The target is an aminopyrimidine aminohydrolase from Cytophagales. Its binding site is mostly helical, with a hydrophobic patch bordered by charged and polar side chains.

Target sequence: MKFTEELWEAALPIYNQIENHSFNQELKTGILPVEKFKFYIYQDSLYLADFARALATAGTKAGGSQDLLDFLEFAQNAILVERALHISYFKEYEISHDGVKAPGCFAYTNYLLSVSSFESFEVAVAGLLPCFWIYKKVGDYIYANQTKPNAYQNWIDAYAGEEFAASVEKALSICNRIAETASSATRQKMKDAYITASRLEYIFWDSAYKLEQWPV

Starting minibinder, 72 residues: SEREEYERRIDRRAEGLVDELDEMADDGILESLSPSQKAMFRRDARYFIDNLDPGSPNAKRLRELMEAYLDR

Co-folded model of the target and the binder:
Amino acid sequence: MKFTEELWEAALPIYNQIENHSFNQELKTGILPVEKFKFYIYQDSLYLADFARALATAGTKAGGSQDLLDFLEFAQNAILVERALHISYFKEYEISHDGVKAPGCFAYTNYLLSVSSFESFEVAVAGLLPCFWIYKKVGDYIYANQTKPNAYQNWIDAYAGEEFAASVEKALSICNRIAETASSATRQKMKDAYITASRLEYIFWDSAYKLEQWPV
Amino acid sequence: SEREEYERRIDRRAEGLVDELDEMADDGILESLSPSQKAMFRRDARYFIDNLDPGSPNAKRLRELMEAYLDR
């Protein structure tokens, strides 16, 4: 069994909670209130900026130039998605951008920055993987099962596209390769990072559904 | 009408993509994108081209940008 399949199985209960979360179910059926979608788009834009930084930071720890090149491209892709998609939505919905992360977004982005800064390349790659893999799986599920017509069709299409699928496959390939030569202790840290990031992905969607604010 | 409001919102979103693509072209970024990066923008541009009036200035500009930079 490939190492990423072990990661998937370890976090499967979390993935099921994500897939079944009201945010994603209502996005699928097109009934998600637009204010929750706007909140999500805004937070996702803030997330992508730090995700790009985490990807670039992880890349500086790569043992070879090809892995570095791939992670720099992943970082570019995160920024380009924002420019292609999110900023356009800001104009459509007239979203004011004050730069404030909700608690869920704050926790997630700071975890990704921490793991990419202070852990090995292997652990950082595993911690960054849910942002590719879980997001792709949820996106594919929503795409395949959506009610049509759907007010959110353009958004759904962006994450179910073949372009993102290619990035996900590359990230999976890198993770499997580096795990083959990792110690058992490192593989356990990789699993722990994958599980933690998966929990934070759930919290990210939950934050958007609740229109989460700082209590203080 | 709801349809007219929707069309105005879609046109405003299309203008946003035009502005970003024009800036990237001026900066030299657009020609240096990988095939998969170009495909991201091509998909979004095609969505607007298909959903706006063909005579829309934003639809026309997106067609120009696609032909010049994205249809590789």
């Amino acid at each position: 069994m490939k190492f990423t399949e072990e990661l998937w199985e370890a976090a499967l209960p979390i993935y099921n909670q994500i897939e079944n979360h009201s945010f994603n179910q209502e996005l699928k059926t097109g009934i998600l209130p637009v204010e929750k979608f706007k909140f999500y788009i805004y937070q996702d834009s803030l997330y992508l900026a730090d995700f790009a930084r985490a990807l670039a930071t992880a890349g500086t720890k790569a043992g070879g130039s090809q892995d570095l090149l791939d992670f720099l491209e992943f970082a570019q892709n995160a920024i380009l998605v924002e420019r292609a998609l999110h900023i356009s939505y800001f104009k459509e919905y007239e979203i004011s951008h004050d730069g404030v992360k909700a608690p869920g977004c704050f926790a997630y982005t700071n975890y990704l920055l921490s793991v990419s800064s202070f852990e090995s390349f292997e652990v950082a790659v595993a911690g960054l993987l849910p942002c590719f893999w879980i997001y792709k799986k949820v996106g594919d599920y929503i795409y395949a099962n959506q009610t049509k017509p759907n007010a959110y069709q353009n958004w759904i299409d962006a994450y179910a596209g073949e372009e993102f699928a290619a990035s996900v496959e590359k990230a999976l390939s890198i993770c499997n390769r580096i795990a083959e030569t990792a110690s058992s202790a490192t593989r356990q840290k990789m699993k722990d990072a994958y599980i933690t990031a998966s929990r934070l992905e759930y919290i990210f969607w939950d934050s958007a559904y609740k229109l989460e604010q700082w209590p203080v | 009408s709801e349809r007219e409001e929707y069309e105005r919102r879609i046109d405003r979103r299309a203008e946003g993509l035009v502005d970003e693509l024009d800036e990237m072209a001026d900066d030299g970024i657009l020609e240096s994108l990988s095939p998969s990066q170009k495909a991201m923008f091509r998909r979004d541009a095609r969505y607007f081209i298909d959903n706006l009036d063909p005579g829309s200035p934003n639809a026309k500009r997106l067609r120009e940008l696609m032909e010049a930079y994205l249809d590789r």

Every effect described here rests on a computed assessment of a predicted structure, and nothing is measured.

The starting design is the first lead. Its helix 1 runs along target R83 to E94, while helix 2 covers target L80, V81 and A84 and reaches N154 and E163. All edits are to the binder.

## Step 1: R13M

With R13M, predicted affinity is lower. Binder R13 forms a salt bridge with target E92 and hydrogen bonds with target Y89 and N154. Methionine cannot replace these, which may explain the result, but the variant has no reliable pose to inspect.

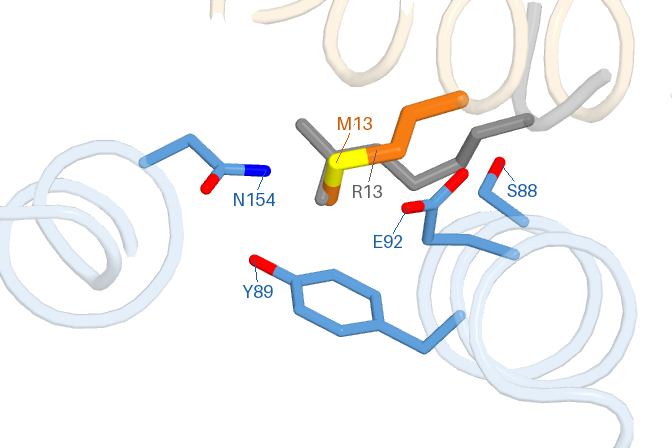
R13M, with the old side chain gray, the new one orange, and target S88, Y89, E92 and N154 blue. The close-ups each come from a single predicted structure, whose polar contacts are dashed; a bond that most other predictions lack is treated as absent in the text.

## Step 2: R12K

R12K is predicted to be tolerated, with little change. Arginine bonds to the backbone of target K91 and pairs with E94, whereas lysine rests against target E92. A new salt bridge from binder E15 to target K91 may offset the losses. The current lead keeps R12.

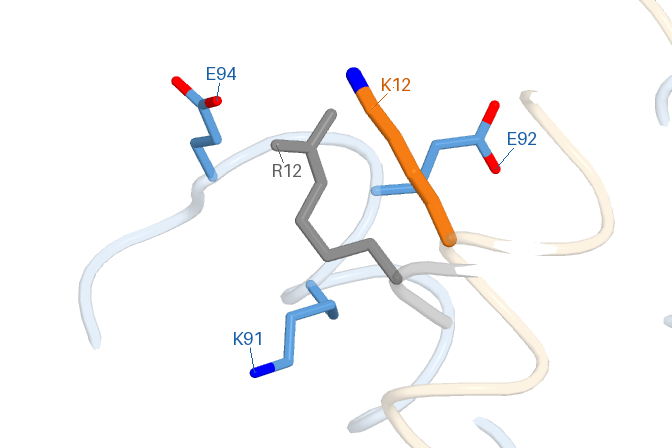
R12K beside target K91, E92 and E94.

## Step 3: D44Q

D44Q brings a large predicted gain. The aspartate on helix 2 only grazes target A84, L85 and N154. Glutamine lies against A84 and N154 and hydrogen-bonds to the side chain and backbone of N154. Its extra length and neutral amide probably suit this edge of the hydrophobic patch. This design becomes the current lead.

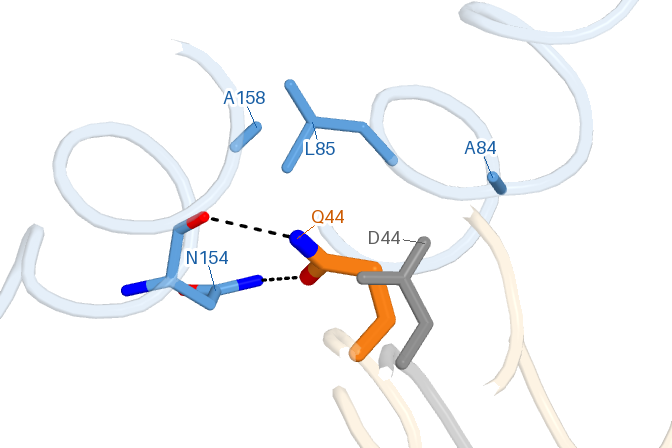
D44Q among target A84, L85, N154 and A158.

## Step 4: F41N

Predicted binding is much weaker with F41N. The phenylalanine on helix 2 covers target L80, R83 and A84, a surface that small, polar asparagine probably cannot bury. The variant cannot be placed with confidence, and F41 stays.

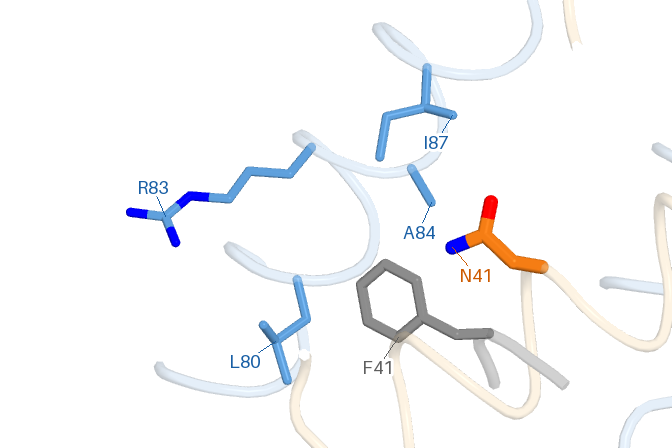
F41N facing target L80, R83, A84 and I87.

## Step 5: R13Q

The R13Q variant is expected to be a weaker binder. Glutamine still touches target S88, Y89 and E92, but a hydrogen bond replaces the salt bridge to E92. The bonds to target Y89, N154 and the A151 backbone disappear, suggesting that charge and reach both matter.

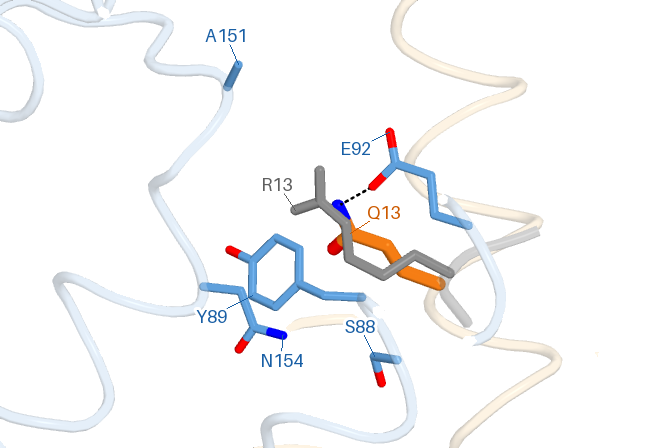
R13Q near target S88, Y89, E92, A151 and N154.

## Step 6: M40Y

M40Y is predicted to be highly damaging. Methionine on helix 2 fits against target N77, L80, V81 and A84. Tyrosine keeps V81 and A84 but exchanges N77 and L80 for target E163. A rigid ring may follow this surface less well than a flexible chain.

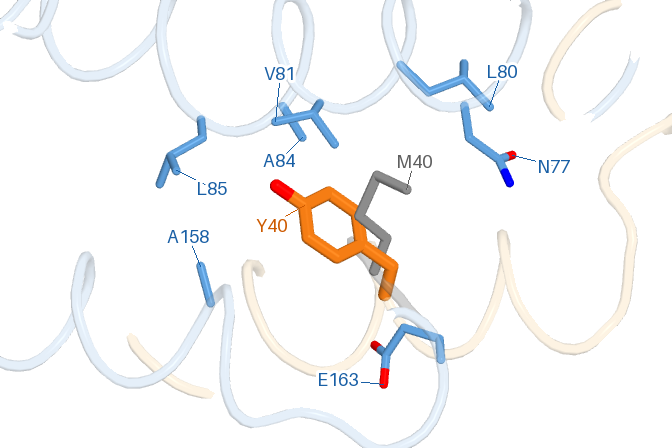
M40Y with target N77, L80, V81, A84 and E163.

## Step 7: E20W

E20W gives a large predicted loss. Tryptophan on helix 1 keeps contact with target R83 and I87, adds A84 and bonds to the L80 backbone, but gives up the salt bridge to R83. Binder Y6 and R13 also lose target A151, so the bulky ring may shift the helix.

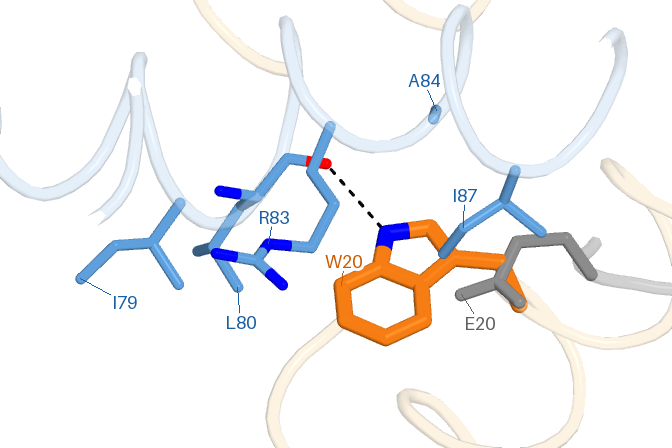
E20W beside target L80, R83, A84 and I87.

## Step 8: L17V

After L17V, predicted affinity is much lower. Leucine on helix 1 reaches target A84, while the shorter valine merely brushes target I87 and S88. Binder M40 also loses target V81 and A84, hinting that leucine helps seat the neighbouring helix.

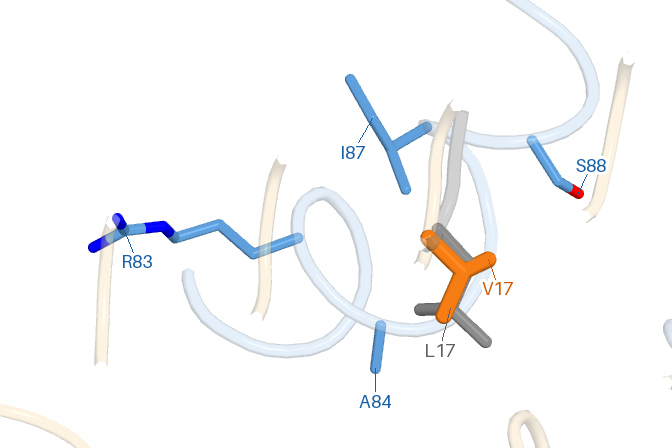
L17V near target R83, A84, I87 and S88.

## Step 9: R13L

R13L makes predicted binding much weaker. Leucine stays against target S88, Y89 and E92 but lacks the salt bridge to E92 and the hydrogen bonds to target Y89, A151 and N154. Nonpolar contact alone appears insufficient here.

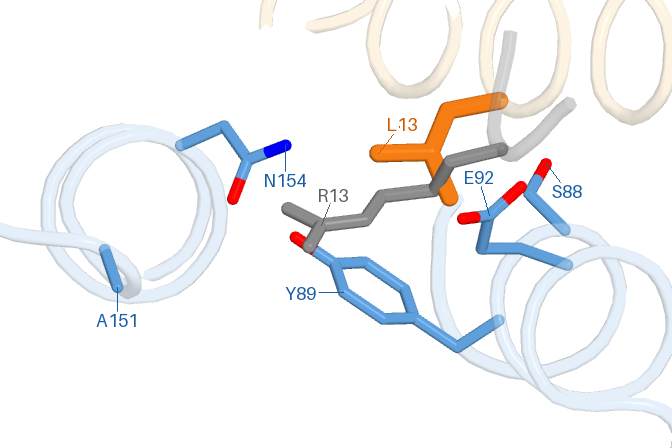
R13L among target S88, Y89, E92, A151 and N154.

## Step 10: Q44S

Q44S is predicted to be damaging. Serine hydrogen-bonds to the backbone of target A84 but no longer engages target N154. Like the original aspartate, it seems too short to span the two.

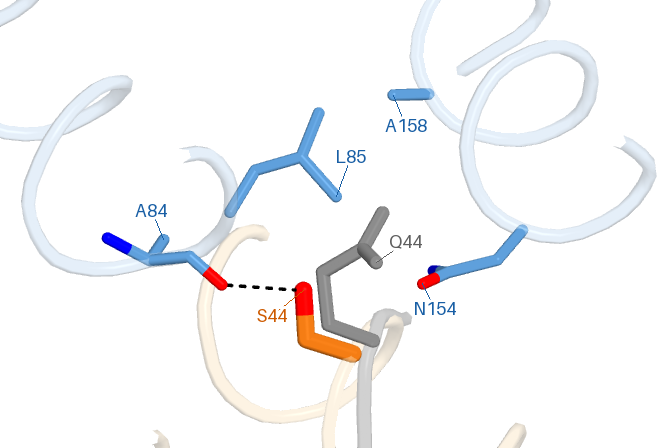
Q44S with target A84, L85, N154 and A158.

## Step 11: E20Q

E20Q leaves predicted affinity about the same. Glutamine still lies against target R83 and I87, without the salt bridge. That charge pair therefore seems dispensable, which points to bulk as the trouble with tryptophan. The current lead still carries only D44Q.

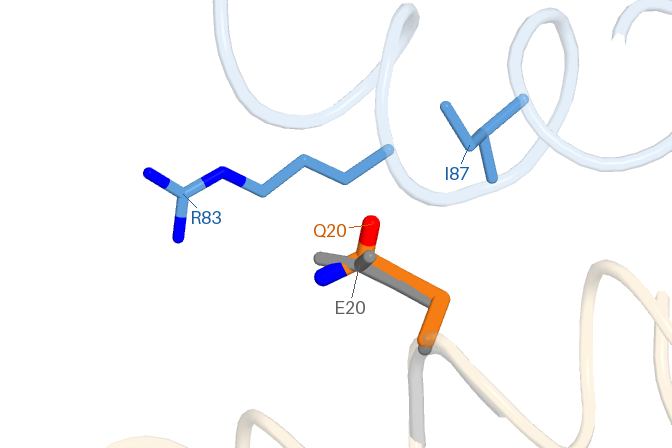
E20Q beside target R83 and I87.

## Step 12: R12K

R12K, now alongside Q44, is predicted to be advantageous. Lysine keeps the contacts with target E92 and E94, including the E94 salt bridge, and adds target K91. Binder F48 gains target N154, although binder Y6 and L17 lose contacts and R13 loses its hydrogen bond to target Y89. The same edit is neutral in step 2, so its value appears to depend on binder position 44. This design becomes the current lead.

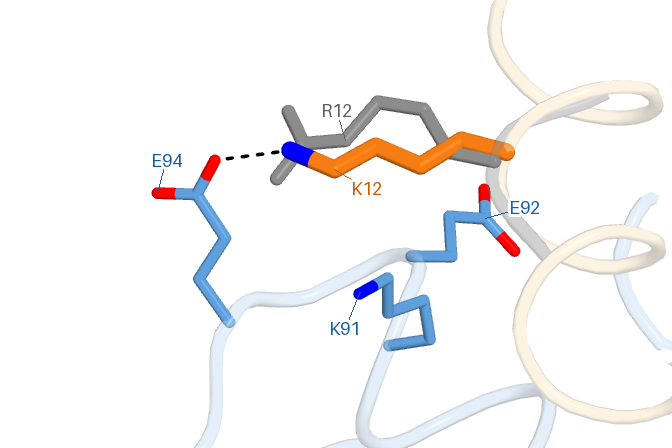
R12K with target K91, E92 and E94.

## Step 13: K12L

K12L produces a predicted loss. Leucine touches only target E92, giving up K91 and the salt bridge to E94. A positive side chain probably suits this largely acidic corner better.

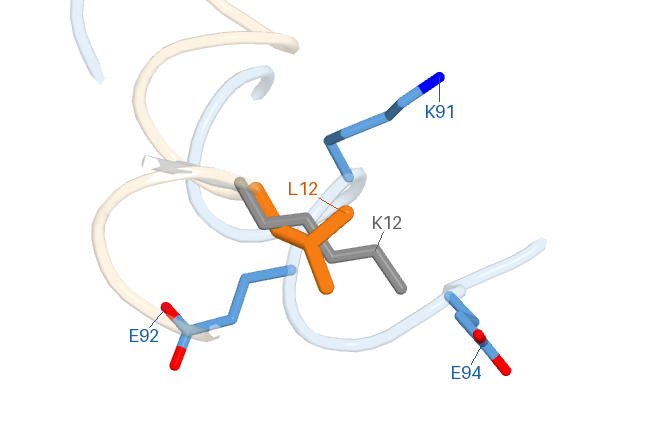
K12L near target K91, E92 and E94.

## Step 14: R13N

The R13N variant is expected to be a much weaker binder. Asparagine touches target S88 and hydrogen-bonds to E92, but loses the salt bridge and no longer reaches target Y89, A151 or N154. Binder Q44 also loses its bond to the N154 backbone, so the disturbance seems to spread.

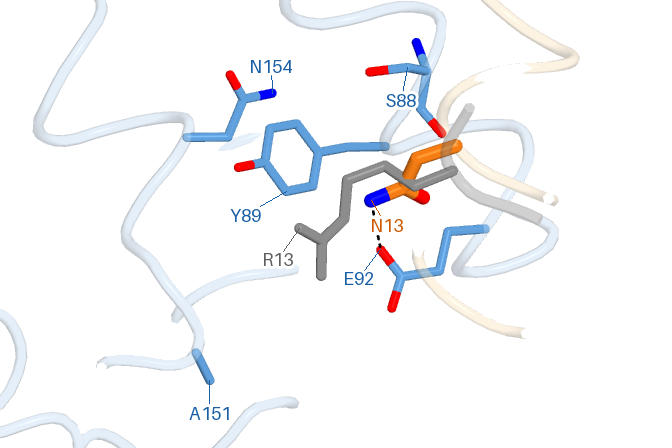
R13N among target S88, Y89, E92, A151 and N154.

## Step 15: F41K

Predicted affinity is far lower with F41K. No dependable pose emerges to show what replaces the ring's contacts with target L80, R83 and A84. As with asparagine, lost hydrophobic cover is a plausible cause, perhaps worsened by a positive charge near R83.

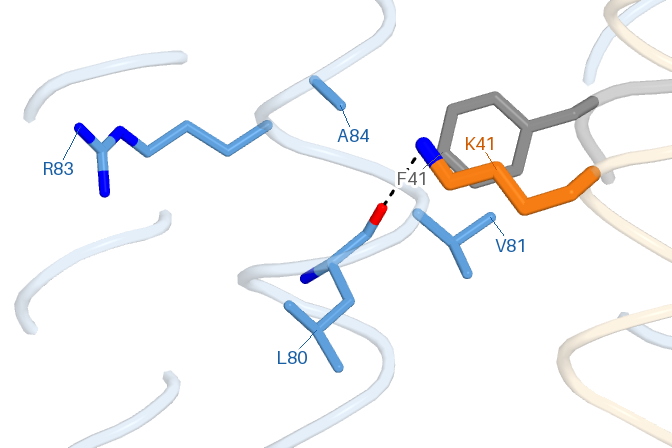
F41K facing target L80, V81, R83 and A84.

## What the predictions favor

The best design overall carries D44Q and R12K, and its predicted binding is much stronger than that of the start, with a confidently modelled interface.

Final sequence: SEREEYERRIDKRAEGLVDELDEMADDGILESLSPSQKAMFRRQARYFIDNLDPGSPNAKRLRELMEAYLDR

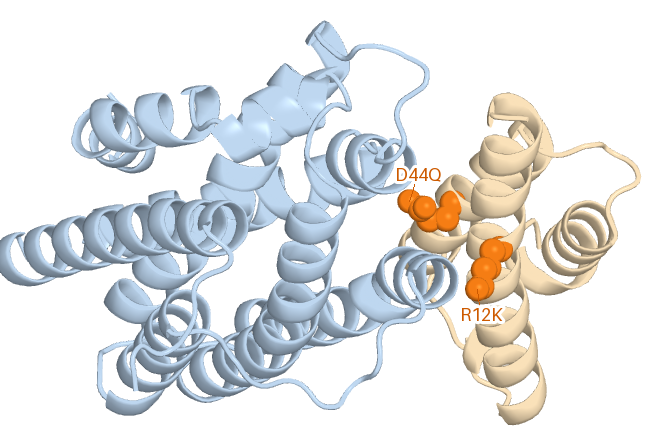
The final complex, with the target pale blue, the binder pale orange, and binder K12 and Q44 as orange spheres.

Over the target's L80, V81 and A84 patch, the predictions favor an aromatic ring at binder position 41 and a flexible methionine at 40. Binder position 44 does best with glutamine, long enough to hydrogen-bond to target N154. On helix 1, they favor arginine at 13, linking target E92 to A151 and N154, and a positive residue at 12 facing target E94, preferably lysine once Q44 is present. Leucine is preferred to valine at binder position 17, although its direct contact is absent from the final design, and position 20 accepts glutamate or glutamine.

The binder changes to avoid, by these predictions, are polar or charged residues at 41, bulky rings at 20 or 40, shorter side chains at 17 or 44, and loss of the positive charge at 12 or 13.